Minibinder design against ribosomal protein bL9

The target is large ribosomal subunit protein bL9 from Hamiltonella defensa subsp. Acyrthosiphon pisum: MEVILLDEIENFGQLGDKVKVKRGFARNFLLPKGKAVLATKKNMAYFDERRSELESKAAKAIEEAKARARAINELASLTIASKAGSEGRLFGSIGTRDIAKSLSDAGIPVMKNEVRLLNGFLRTLGEHEVHFKIYNGVFAQLKVIIISED

The starting design is a 64-residue minibinder: SNSEAYEKFIREYALENFGDLEIDDEEFEELKKLLGLDEDDDGDFDFEKMEEFLEKARRRRARQ

The site spans a helical stretch of the target from R23 to F29, nearby loop residues E10 to F12 and K22, and a region that includes T96, N113, V115 to L118, F121 and K133. Nothing here is measured: all structures and binding effects are computational predictions. Each design adds mutations to the parent, meaning the best design so far.

Design 1. The mutation is F to W at position 47, in binder helix 3. The starting design has no reliable pose, so F47 has no assignable contacts. Taken on its own, the mutation appears to favor binding in the prediction. The binder now docks, with W47 against target N28 and F29. The larger indole ring probably covers this patch better than a phenyl ring does. This design becomes the parent.

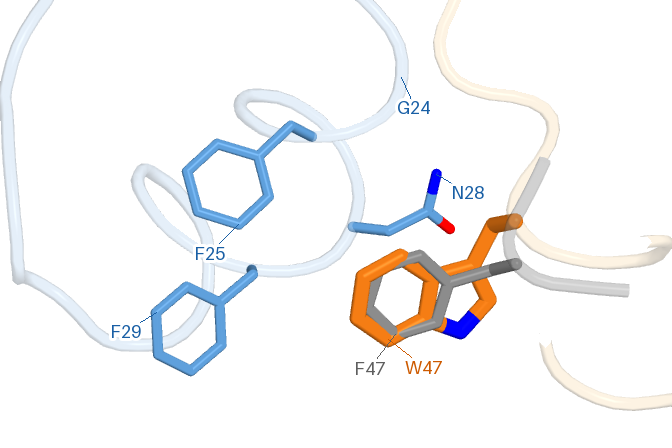
F to W at position 47 beside target F25, N28 and F29, with the old side chain gray, the new one orange and target residues blue. These views use one predicted model apiece and draw its polar contacts as dashes; only those that persist from model to model count as bonds in the text.

Design 2. The mutation is D to W at position 41, a loop residue that only grazes target K22. From what the model says, it likely diminishes binding sharply. No dependable pose remains, and the parent stays. So slight a contact does not explain the loss, though a bulky ring may disturb this acidic binder loop.

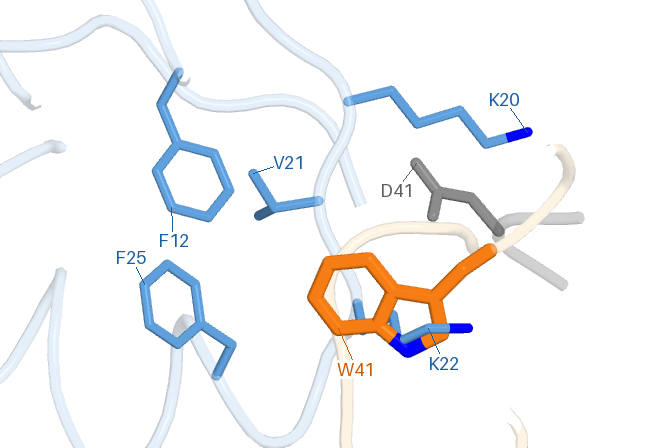
D to W at position 41, laid onto the parent's pose near target K20, V21 and K22.

Design 3. The mutations are K to Y at position 8, E to K at 22 and W to F at 47. Binder K8 forms a salt bridge with target E10, binder E22 brushes target L117 and G120, and W47 rests on target N28 and F29. Once these are made, the predicted interaction is undermined. The pose becomes uncertain, and the parent stays. Reversing the gain of design 1 is a plausible cause, but the three effects cannot be separated.

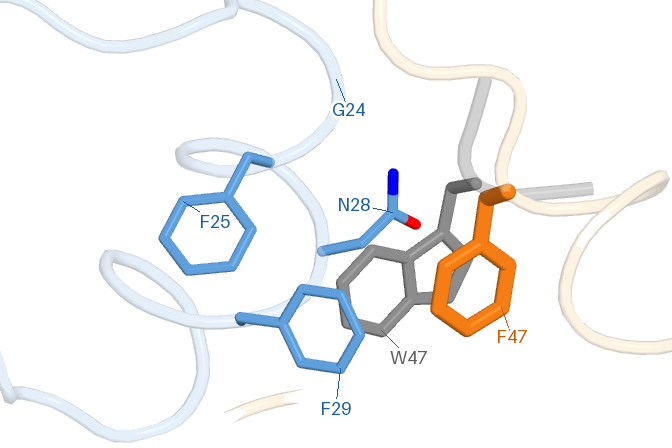
W to F at position 47 beside target F25, N28 and F29.

Design 4. The mutations are K to N at position 8, F to H at 9 and W to I at 47. K8 pairs with target E10, F9 packs against target F25 and F29, and W47 meets target N28 and F29. Carrying these, the binder forms a much weaker predicted interaction than the parent, which stays. The model cannot place it reliably. Polar histidine and smaller isoleucine may both be poor partners for the target's phenylalanines.

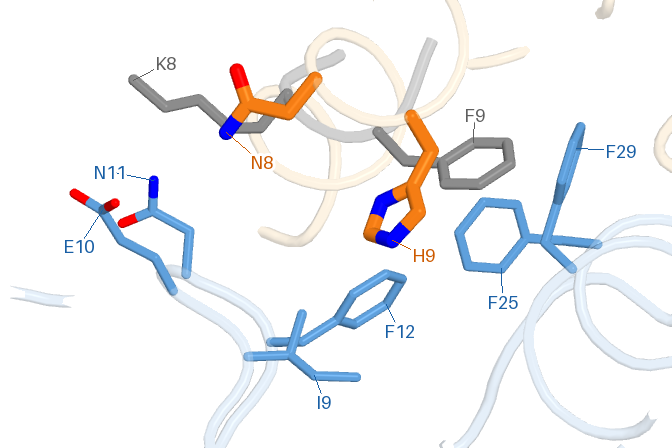
F to H at position 9 and K to N at 8 near target E10, F25 and F29.

Design 5. The mutations are E to D at position 22 and F to Q at 45. Binder E22 lightly touches target L117 and G120, while F45 lies against target K22, G24 and F25. Introducing the pair lowers the predicted affinity. Docking is uncertain, and the parent stays. Losing the ring at 45 seems the likelier cause, since it makes the more substantial contacts.

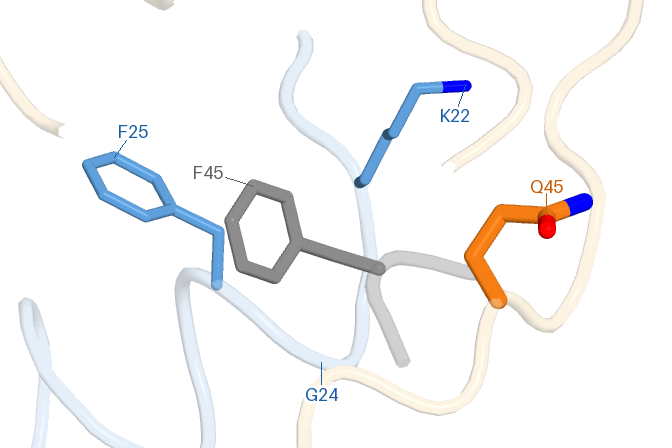
F to Q at position 45, laid onto the parent's pose beside target K22, G24 and F25.

Design 6. The mutations are A to Y at position 5, L to G at 21 and W to M at 47. A5 sits against target N11 and F12, L21 has no consistent target contact, and W47 covers target N28 and F29. Taken together, they appear to disfavor binding strongly in the model. No clear pose emerges, and the parent stays. Crowding at 5, a floppier loop at 21 and the missing indole could each contribute.

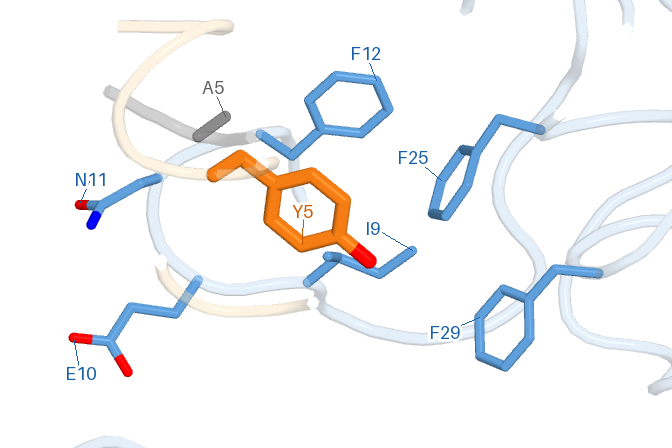
A to Y at position 5 near target E10, N11 and F12.

Design 7. The mutation is D to E at position 44. This loop aspartate hydrogen-bonds to the backbone of target G24 and forms a salt bridge with target R27. From what the model says, the mutation likely has little effect on binding. E44 keeps both contacts and adds a salt bridge to target R23. The loop gains backbone hydrogen bonds to target K22 and R23, while binder E16 and D20 lose contacts with target N113, T96 and F121. Gains and losses may cancel, and the parent keeps D44.

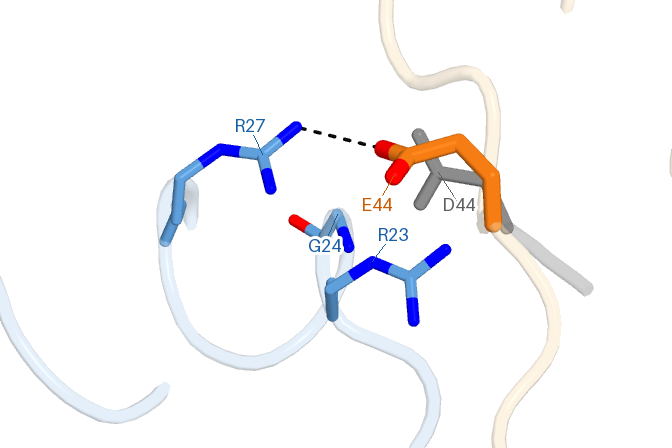
D to E at position 44 with target R23, G24 and R27.

Design 8. The mutations are E to D at position 39 and F to H at 45. E39 skims target K22, and F45 packs against target K22, G24 and F25. Once both are made, the modelled interaction is weakened. The binder has no settled placement, and the parent stays. Together with design 5, this suggests that position 45 needs a nonpolar ring, although neither design isolates it.

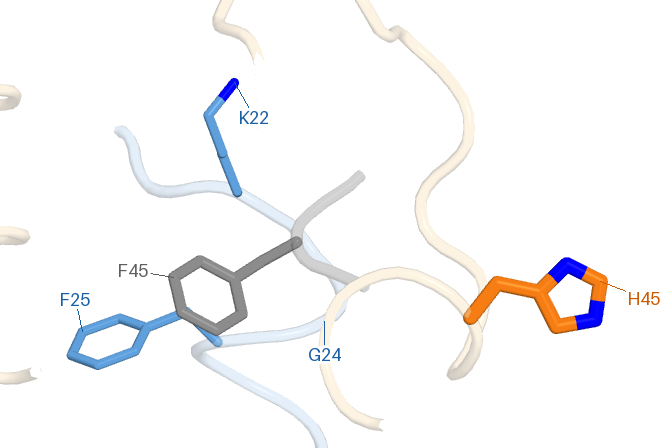
F to H at position 45, laid onto the parent's pose beside target K22, G24 and F25.

Design 9. The mutations are E to I at position 39 and G to W at 43. Both loop residues lightly touch target K22, and G43 also grazes target R23. Carrying the pair, the binder is expected to interact far more weakly than the parent, which stays. No reliable pose is found. The loop may depend on glycine's flexibility or lack room for tryptophan.

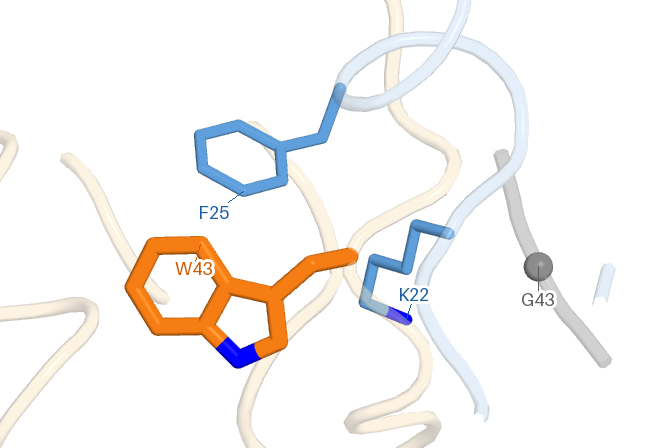
G to W at position 43, laid onto the parent's pose near target K22 and F25.

Design 10. The mutations are K to Y at position 8, D to N at 20 and E to Y at 22. K8 pairs with target E10, D20 hydrogen-bonds to target T96 and rests on target F121, and binder E22 brushes target L117 and G120. Introducing all three raises the predicted affinity. Y8 packs against target E10, N20 against target T96 and L117, and Y22 against target L117 and L118. N20 and Y22 both hydrogen-bond to the backbone of target L117, and binder E16 gains a salt bridge with target R116. Neutral side chains probably suit this leucine-bearing loop better than two acids, though the credit cannot be divided. This design becomes the parent.

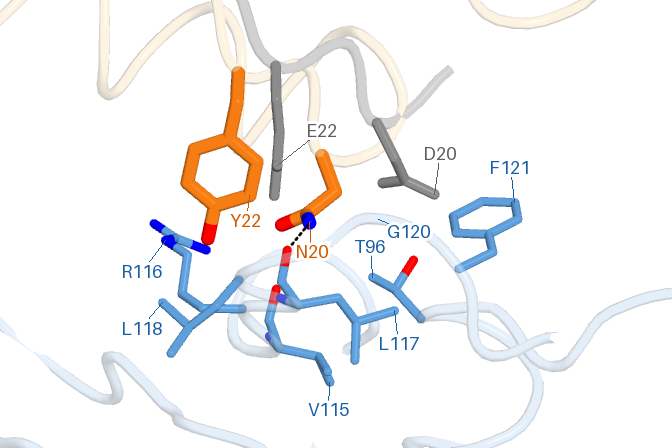
D to N at position 20 and E to Y at 22 with target T96, L117 and L118.

Design 11. The mutations are N to M at position 20 and L to D at 37. N20 contacts target T96 and L117, including a hydrogen bond to the latter's backbone, and L37 grazes target K22. Taken as a pair, they appear to disfavor predicted binding heavily. Docking becomes unreliable, and the parent stays. Methionine cannot replace the amide's hydrogen bond, and a charge at 37 may disrupt the binder's own packing.

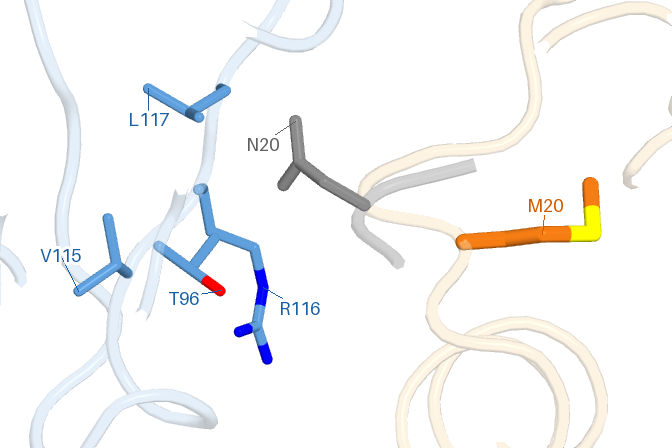
N to M at position 20 near target T96, R116 and L117.

Design 12. The mutation is F to Y at position 9, where the helix 1 ring packs against target F25 and F29. From what the model says, it likely diminishes binding greatly. Y9 keeps those neighbors and adds target I9 and F12, but binder E12, L15 and E16 lose contacts with target K133 and R116. The hydroxyl probably fits poorly in this nonpolar pocket and shifts the helix. The parent stays.

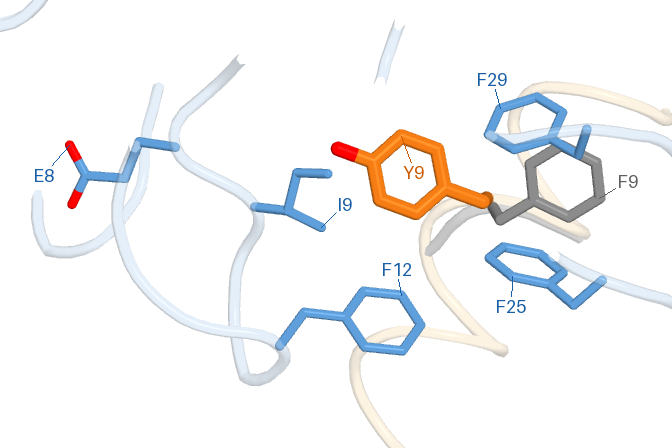
F to Y at position 9 among target I9, F12, F25 and F29, with the parent laid onto the new pose.

Design 13. The mutations are A to L at position 5, E to L at 16 and F to A at 45. A5 touches target N11 and F12, E16 touches target N113 and pairs with target R116, and F45 lies on target K22, G24 and F25. Once these are made, the predicted interaction is severely undermined. The pose is lost, and the parent stays. Added bulk at 5 and a missing ring at 45 are both plausible causes.

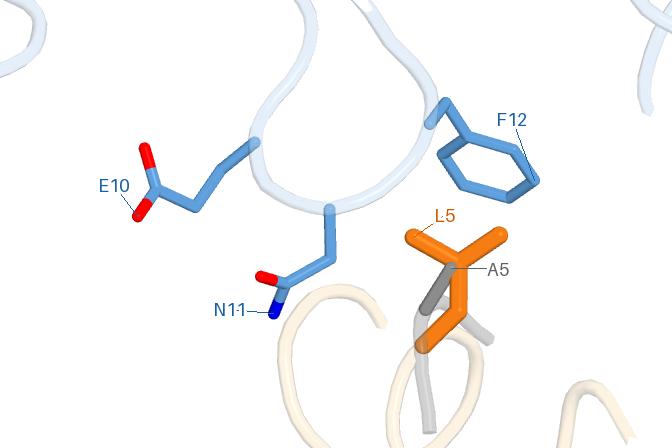
A to L at position 5, laid onto the parent's pose beside target E10, N11 and F12.

Design 14. The mutations are Y to K at position 6, Y to N at 8 and W to Q at 47. Y6 packs against target F12, K22 and F25 and hydrogen-bonds to the target K22 backbone. Y8 rests on target E10, and W47 on target N28 and F29. Carrying these, the binder forms a far weaker modelled interaction than the parent, which stays. It no longer docks convincingly, probably because three aromatic contacts disappear at once.

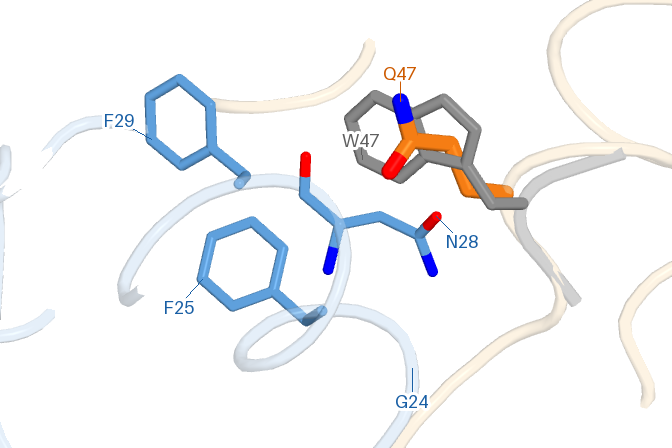
W to Q at position 47, laid onto the parent's pose beside target F25, N28 and F29.

Design 15. The mutations are L to F at position 37 and D to E at 42. L37 skims target K22, and D42 forms a salt bridge with target K20. Introducing both raises the predicted affinity. F37 and E42 only graze target K22, and the salt bridge is gone. Binder Y8 gains a hydrogen bond to target E10, and the G43 backbone gains one to target K22. The mutated residues' contacts do not explain the gain, which may come from a better-seated loop. This design becomes the parent.

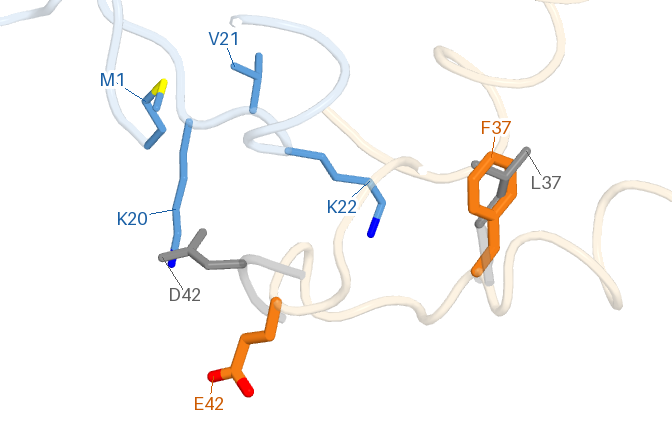
D to E at position 42 and L to F at 37 near target K20, V21 and K22.

Design 16. The mutations are A to L at position 5, E to K at 16 and E to Q at 42. A5 meets target N11 and F12, E16 pairs with target R116, and E42 brushes target K22. Taken together, they appear to disfavor binding markedly in the prediction. No trustworthy pose remains, and the parent stays. As in designs 6 and 13, a larger residue at 5 may crowd the target, though other mutations always accompany it.

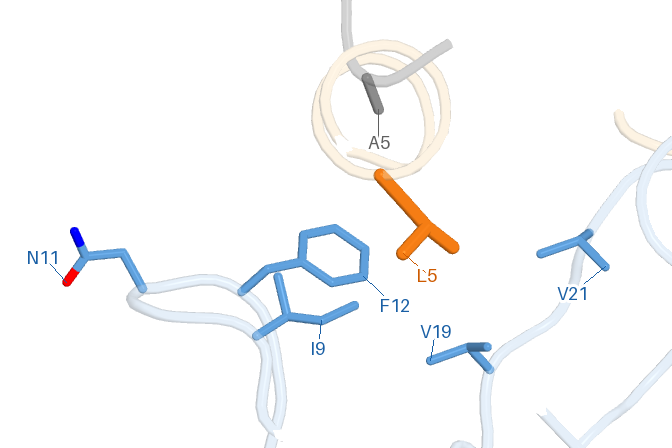
A to L at position 5 near target I9, N11 and F12.

Design 17. The mutations are E to R at position 16, G to D at 19 and E to Q at 52. E16 forms a salt bridge with target R116, G19 grazes target F121, and E52 has no consistent target contact. From what the model says, the set likely enhances binding. D19 hydrogen-bonds to target T96, R16 packs against target N113, and binder E12 gains packing on target K133. Q52 still makes no lasting contact. These gains may outweigh placing R16 near the like charge of target R116, so the old salt bridge seems dispensable. This design becomes the parent.

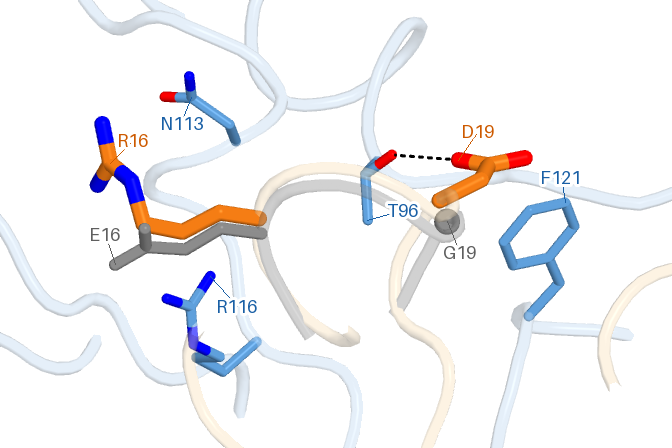
E to R at position 16 and G to D at 19 with target T96, N113, R116 and F121.

Design 18. The mutation is Y to D at position 6. The tyrosine lies against target F12, K22 and F25 and hydrogen-bonds to the target K22 backbone. Once it is replaced, the predicted interaction is badly undermined. The model finds no secure pose, and the parent stays. A short, charged aspartate probably can neither fill the space by the phenylalanines nor reach that backbone.

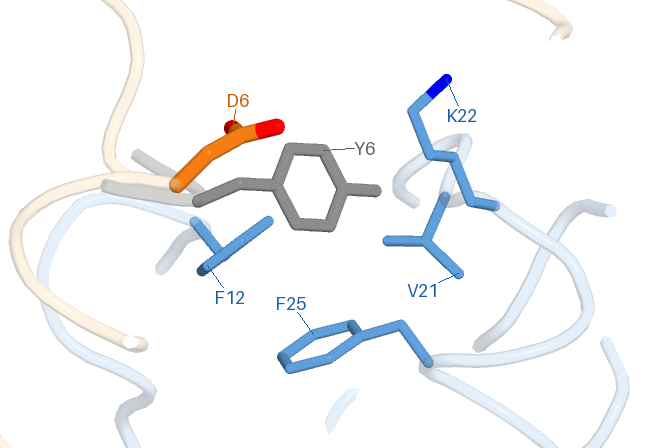
Y to D at position 6, laid onto the parent's pose beside target F12, K22 and F25.

Design 19. The mutations are Y to M at position 8 and L to F at 15. Y8 hydrogen-bonds to target E10 and K133 and packs against target E10 and N11, while L15 rests on target R116. Carrying the pair, the binder forms a weaker predicted interaction than the parent, which stays. M8 keeps only target N11, F15 makes no lasting contact, and binder Y22 loses its packing on target L117 and L118. Losing the hydroxyl and that packing probably outweighs new hydrogen bonds from binder R16 and N20 to the target backbone.

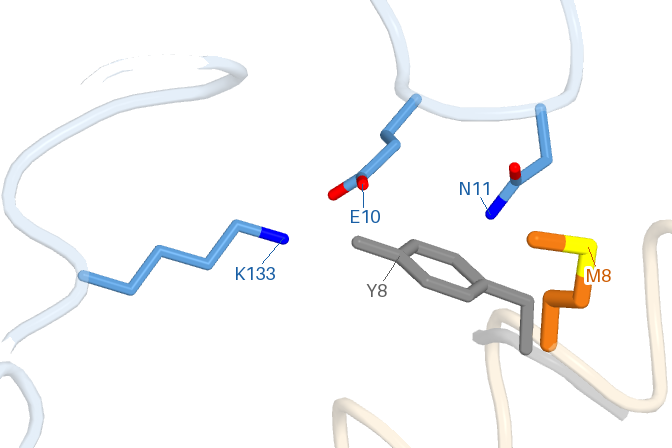
Y to M at position 8 with target E10, N11 and K133.

The best overall is design 17, which combines the mutations of designs 1, 10, 15 and 17. It has a confidently modelled interface and is predicted to bind far better than the start: SNSEAYEYFIREYALRNFDNLYIDDEEFEELKKLLGFDEDDEGDFDWEKMEQFLEKARRRRARQ

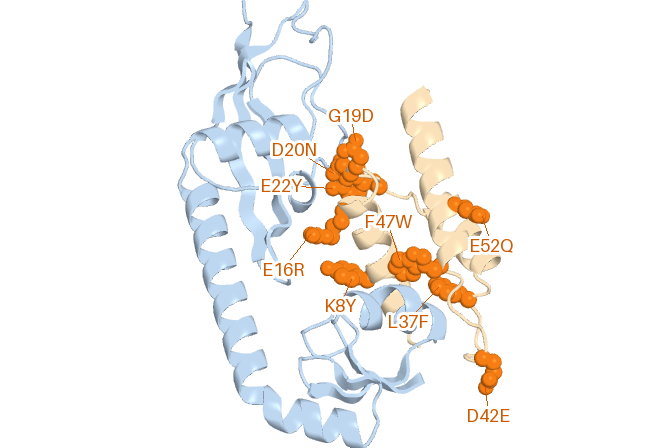
The final complex, with the target pale blue, the binder pale orange and side chains that differ from the start as orange spheres.

The predictions favor an aromatic cluster over target F12, F25 and F29, formed by binder Y6, F9, F45 and W47. Single mutations support tyrosine over aspartate at 6, phenylalanine over tyrosine at 9, and tryptophan over phenylalanine at 47. The cases for a nonpolar ring at 45 and a small residue at 5 rest on combined mutations.

Around this cluster, the favored design pairs Y8 with target E10 and K133, E12 with target R116 and K133, and D19 with target T96. Neutral N20 and Y22 lie along the target loop at L117 and L118. At binder position 44, either acid suits the target backbone at G24. The predictions argue against polar or charged replacements in the aromatic cluster and against tryptophan at binder position 41, and less certainly against bulk at 5 and 43.